Q: The target is a YdhG-like domain-containing protein from Pseudomonadota: MQDEIIERLKILVLSVEPNAGFVEKYGGVIVESIAGQPKSQFCGVFAYTSHVSLEFTHGAQLDDPDEILEGRGKRRRHIKLVGLSDIVEKRCEDFLSQAYRLTGFKTVSSDQLLKPG

The starting binder is a nanobody: QVQLVESGGGSVQAGGSLRLSCAASGNISSATTYGWFRQAPGKEREGVAALMVIIRLEYYADSVKGRFTVSLDNAKNTVYLQMNSLKPEDTALYYCAARTQFYLYRVLNYKEYEYWGQGTQVTVSA

Where do they meet?

A: On target helices, around Arg8, Ile11, Leu12, Ser15, Leu84, Ser85, Ile87, Val88, Glu89 and Glu93. The binder uses mainly its CDR2 and CDR3 loops, numbered sequentially along the chain. All structures and effects here are computed predictions, with no laboratory measurement behind them.

Q: The first trial changes the binder's threonine 32 to serine, arginine 56 to aspartate and tyrosine 103 to glycine. Does predicted binding improve or worsen?

A: It improves, making this the working design. In CDR2, Arg56 puts a positive charge beside the target's Arg8, whereas Asp56 forms a salt bridge and keeps the backbone hydrogen bond. That plausibly helps, though no change is isolated. Position 32 makes no steady contact, and 103 only grazes the target's Glu93.

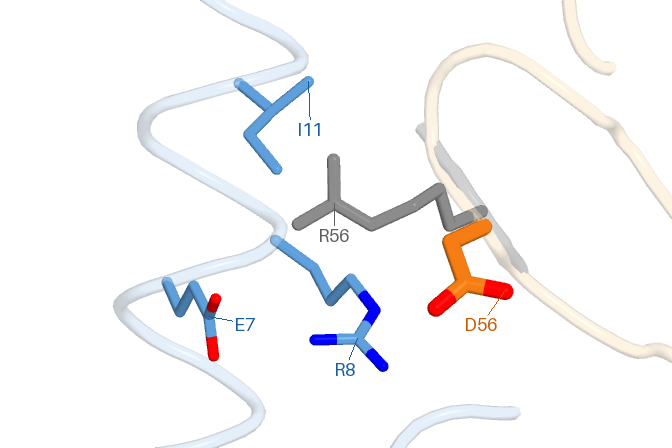
Arginine 56 to aspartate near Glu7, Arg8 and Ile11, with the old side chain gray, the new orange and target residues blue. Only one of the repeated predictions is pictured each time, with dashes for its possible hydrogen bonds; the discussion ignores those that don't recur across predictions.

Q: Is predicted binding better after isoleucine 54 to leucine, isoleucine 55 to leucine and glutamate 58 to glycine?

A: Better, yes, and all three CDR2 changes carry forward. Leu54 packs against the target's Ile11, which Ile54 only brushes, so hydrophobic fit may contribute. Position 55 stops packing on the target's Arg8 but keeps its backbone hydrogen bond there. Position 58 has no steady contact.

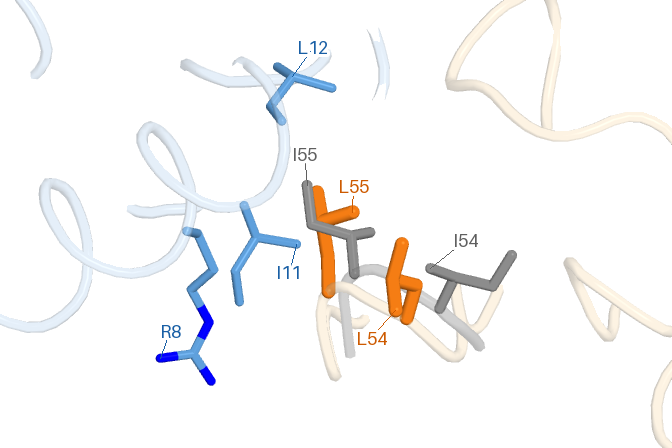
Isoleucine 54 to leucine and isoleucine 55 to leucine, beside target Arg8, Ile11 and Leu12.

Q: Leucine 57 to asparagine, phenylalanine 102 to glycine and leucine 104 to proline: gain, loss or wash?

A: A large predicted loss, with no reliable bound structure. Leu57 in CDR2 normally covers the target's Leu84 and Ile87. In CDR3, Phe102 meets target Ser15, while Leu104 packs on target Leu12, Ile87, Val88 and Glu93, with a backbone hydrogen bond to the last. Stripping so much hydrophobic surface is a likely cause.

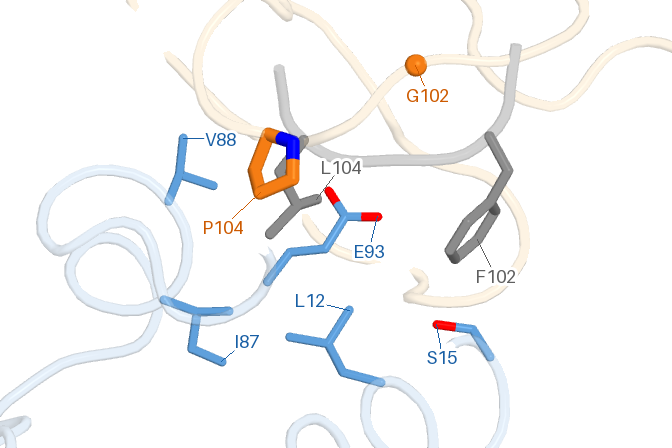
Leucine 104 to proline and phenylalanine 102 to glycine, overlaid on the earlier pose near target Leu12, Ser15 and Glu93.

Q: Does tyrosine 59 to phenylalanine give the target a stronger partner than the working design?

A: No, a far weaker one is predicted, and its placement is uncertain. Tyr59 in CDR2 lies against the target's Ser85, Val88 and Glu89. Only the hydroxyl is removed. It may matter for hydrogen bonding to Glu89, though that bond appears in the starting design and not in the working one.

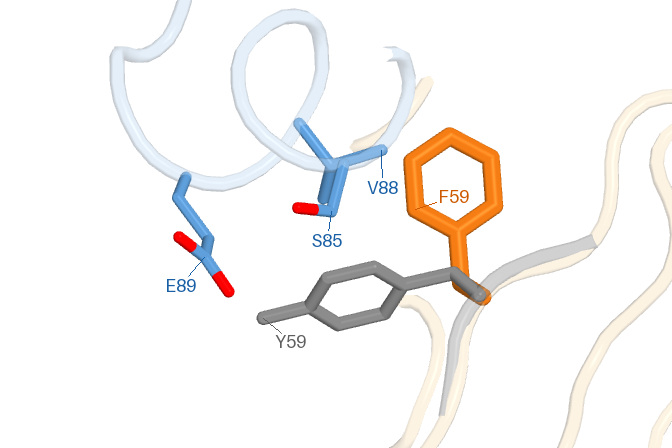
Tyrosine 59 to phenylalanine, overlaid on the earlier pose by target Ser85, Val88 and Glu89.

Q: Do leucine 54 to phenylalanine, leucine 57 to isoleucine and tyrosine 59 to tryptophan improve or worsen binding?

A: They worsen it greatly in the prediction, leaving no trustworthy pose. All three stay hydrophobic, but larger side chains or shifted branching may fit poorly against the target's Ile11, Leu84 and Val88. The trial cannot separate them.

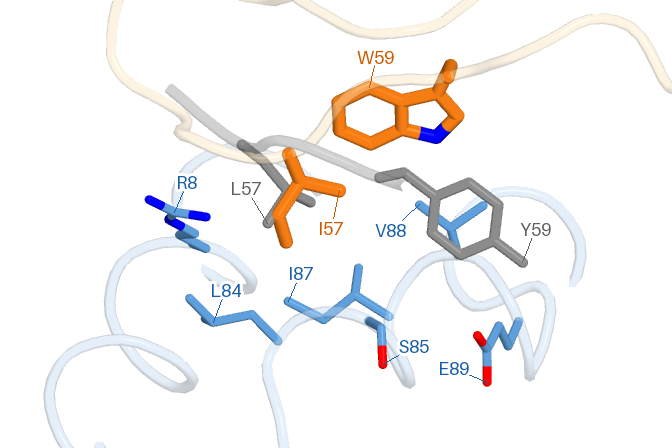
Leucine 57 to isoleucine and tyrosine 59 to tryptophan, near target Leu84, Ile87, Val88 and Glu89.

Q: Is binding better after phenylalanine 102 to tyrosine, leucine 104 to alanine and tyrosine 105 to glutamine?

A: No, it is computed to be much worse, without a dependable pose. Alanine is probably too short to replace Leu104's packing across target Leu12, Ile87 and Val88. Phe102 and Tyr105 make fewer contacts, but their changes could contribute too.

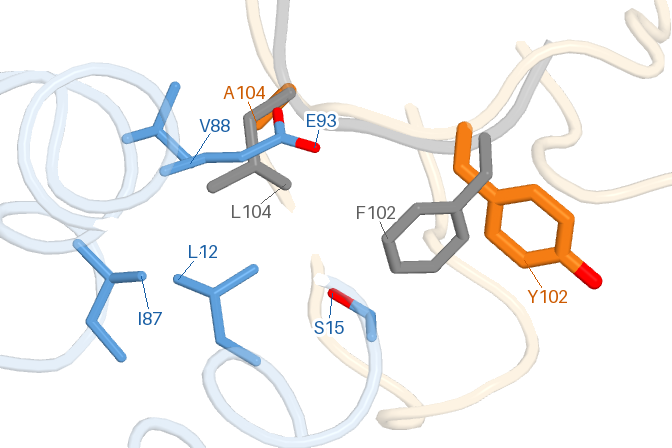
Leucine 104 to alanine and phenylalanine 102 to tyrosine, overlaid on the earlier pose near target Leu12, Ser15 and Val88.

Q: Gain, loss or wash for leucine 57 to tryptophan, phenylalanine 102 to tyrosine and tyrosine 105 to glycine?

A: A heavy predicted loss, again with no convincing placement. Tryptophan may crowd the target's Leu84 and Ile87. Tyr105 only skims target Glu93, but glycine could loosen CDR3, and Tyr102 cannot be ruled out.

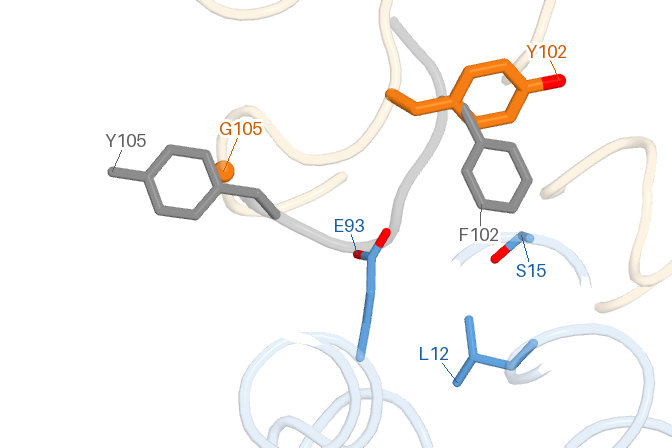
Phenylalanine 102 to tyrosine and tyrosine 105 to glycine, overlaid on the earlier pose near target Leu12, Ser15 and Glu93.

Q: Does phenylalanine 102 to arginine alone make a stronger partner?

A: No, a roughly equivalent one by prediction, so Phe102 stays. Its packing on the target's Ser15 fades to a light touch with arginine, suggesting that this contact contributes little.

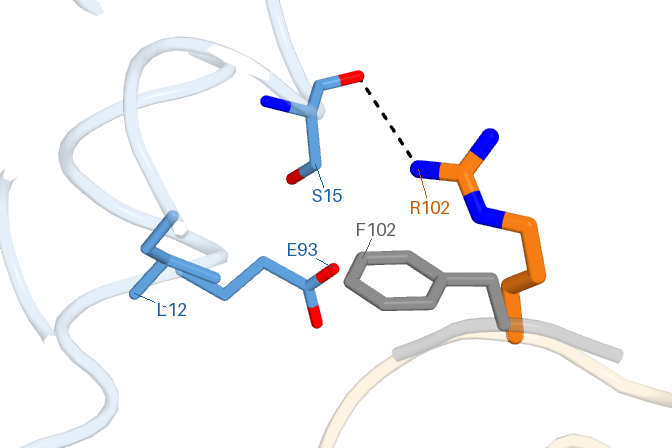
Phenylalanine 102 to arginine, near target Leu12, Ser15 and Glu93.

Q: Does leucine 57 to lysine improve or worsen binding?

A: It sharply worsens predicted binding, and no clear pose emerges. Lysine brings a charge to the target's nonpolar Leu84 and Ile87, where shedding its surrounding water is probably costly.

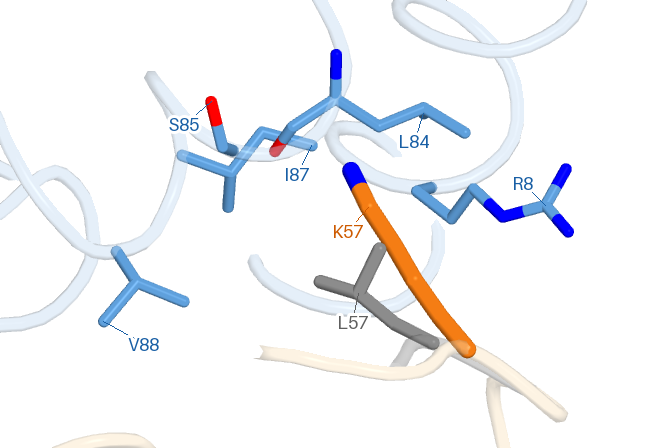
Leucine 57 to lysine, overlaid on the earlier pose near target Arg8, Leu84 and Ile87.

Q: Is binding better after leucine 57 to valine?

A: No, it is expected to be far worse, with the placement unresolved. Valine is hydrophobic but shorter, and branches nearer the backbone. The target's Leu84 and Ile87 seem to need leucine's reach and shape as well as its nonpolar character.

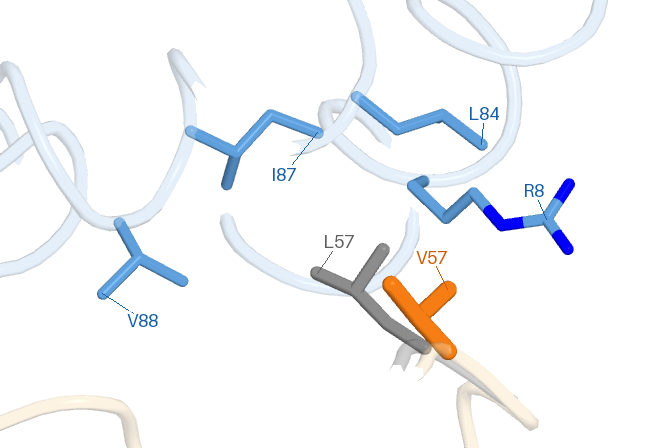
Leucine 57 to valine, overlaid on the earlier pose near target Leu84, Ile87 and Val88.

Q: Phenylalanine 102 to histidine: gain, loss or wash?

A: A predicted wash, so it is not adopted. His102 gives up the packing on target Ser15 and makes no steady contact. As with arginine, the interface appears to manage without it.

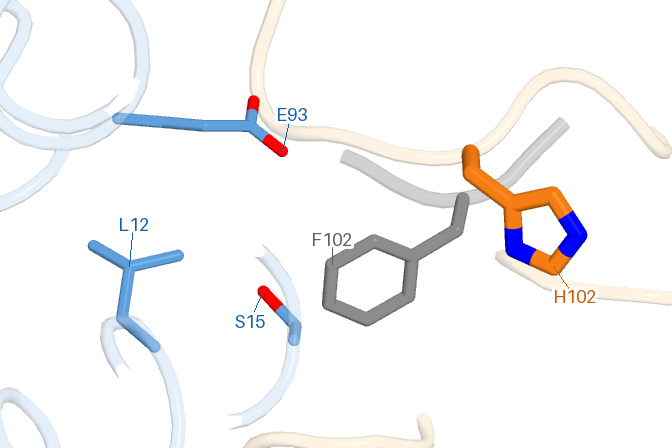
Phenylalanine 102 to histidine, near target Leu12, Ser15 and Glu93.

Q: Does the target get a stronger partner from tyrosine 59 to arginine?

A: No, the modelled partner is much weaker and has no reliable pose. Arginine could in principle pair with the target's Glu89, but its flexible chain presumably cannot replace a ring resting on target Ser85 and Val88.

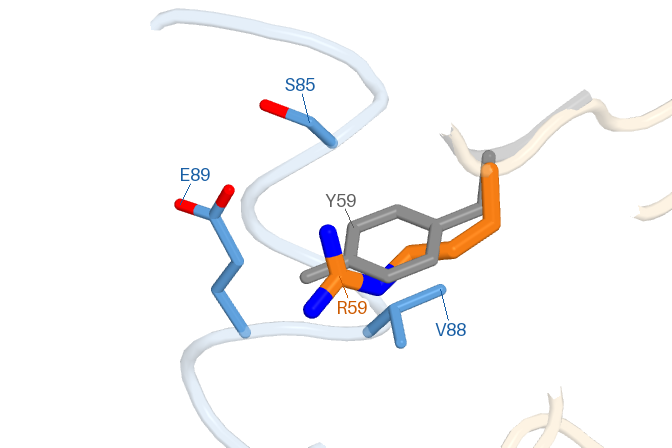
Tyrosine 59 to arginine, overlaid on the earlier pose by target Ser85, Val88 and Glu89.

Q: Does tyrosine 59 to histidine improve or worsen binding?

A: It worsens it greatly, by prediction. His59 still packs on the target's Val88 but loses Ser85 and Glu89. A smaller polar ring apparently cannot span the same surface.

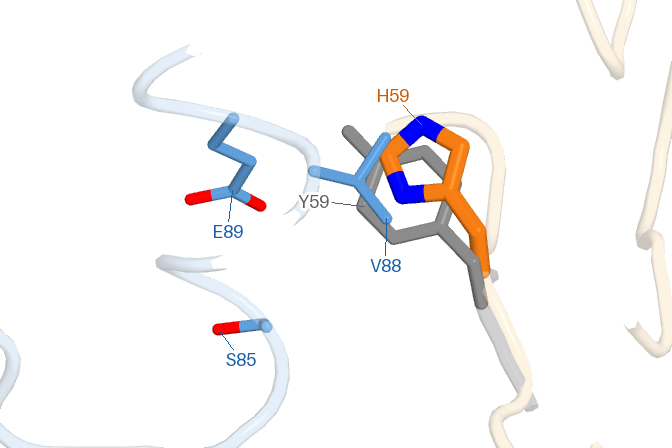
Tyrosine 59 to histidine, beside target Ser85, Val88 and Glu89.

Q: Is binding better after arginine 99 to lysine?

A: Better, yes, in the prediction, and this becomes the working design. Neither side chain at this CDR3 position steadily contacts the target. Phe102 gains packing on target Leu12, while Leu104 loses target Ile87 and Val88. The loop may settle differently, but these contacts do not clearly explain the gain.

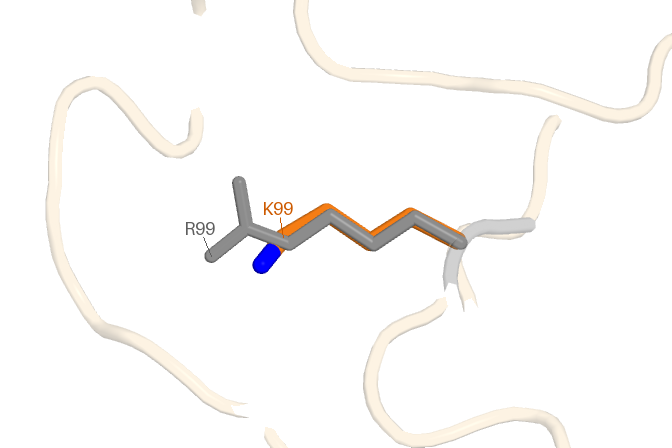
Arginine 99 to lysine, with no target residue close enough to draw.

Q: Gain, loss or wash for tyrosine 59 to glutamate?

A: A large computed loss, lacking any convincing pose. Glutamate removes the ring from the target's Val88 and probably repels its Glu89.

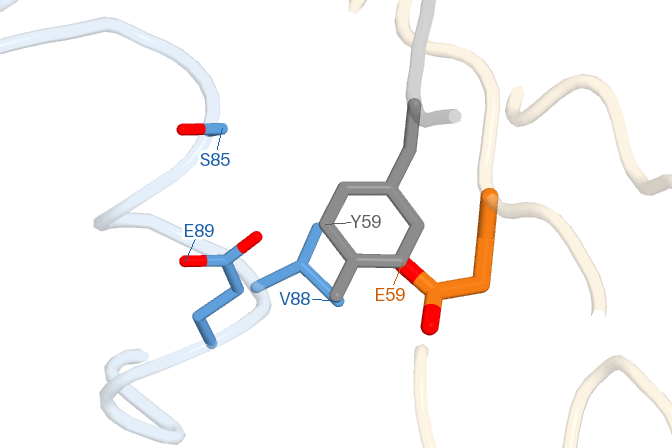
Tyrosine 59 to glutamate, overlaid on the earlier pose by target Ser85, Val88 and Glu89.

Q: Do leucine 55 to isoleucine, glycine 103 to arginine and glutamate 114 to aspartate make a stronger partner?

A: No, a far weaker one is predicted. Ile55 keeps Leu55's contacts and adds packing on the target's Arg8. Position 103 still only grazes target Glu93, and 114 has no steady contact. Leu104 loses its backbone hydrogen bond to Glu93, perhaps because replacing the neighboring glycine reshapes CDR3, but the cause is not isolated.

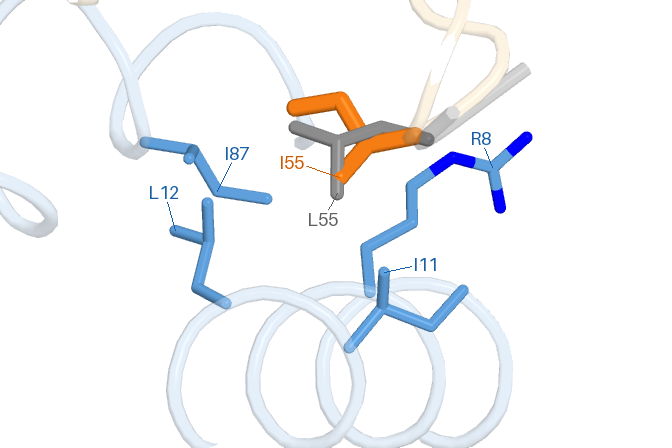
Leucine 55 to isoleucine, near target Arg8, Ile11, Leu12 and Ile87.

Q: Which design is best overall?

A: The one carrying Ser32, Leu54, Leu55, Asp56, Gly58, Lys99 and Gly103. It is predicted to bind far better than the start, with a confidently modelled interface.

Its sequence is: QVQLVESGGGSVQAGGSLRLSCAASGNISSASTYGWFRQAPGKEREGVAALMVLLDLGYYADSVKGRFTVSLDNAKNTVYLQMNSLKPEDTALYYCAAKTQFGLYRVLNYKEYEYWGQGTQVTVSA

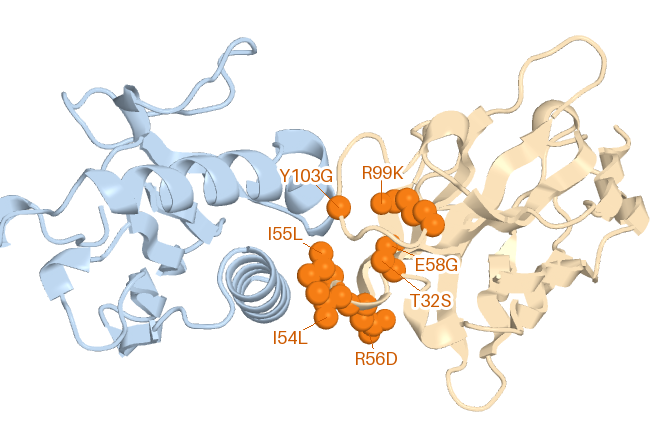
The final complex, with the target pale blue, the binder pale orange and side chains differing from the start as orange spheres.

Q: What does this target want from a binder?

A: The predictions favor leucine at binder position 57, against target Leu84 and Ile87, and tyrosine at 59, across target Ser85, Val88 and Glu89. Every replacement tried at either fares badly, even the conservative ones.

They also favor leucines at 54 and 55 over target Ile11 and Leu12, backbone hydrogen bonds from 55 and 56 to target Arg8, and Leu104 against target Leu12 and Glu93, though these positions change only in groups. Aspartate looks preferable to arginine at 56, although its salt bridge is absent from the final model. The target's Glu89 pairs with the binder's framework Lys65, despite a like charge from binder Asp62 nearby.

Position 102 tolerates arginine or histidine, and lysine is favored over arginine at 99. Avoid charge or altered shape at 57 and 59, and be wary of shrinking 104 or placing positive charge beside the target's Arg8.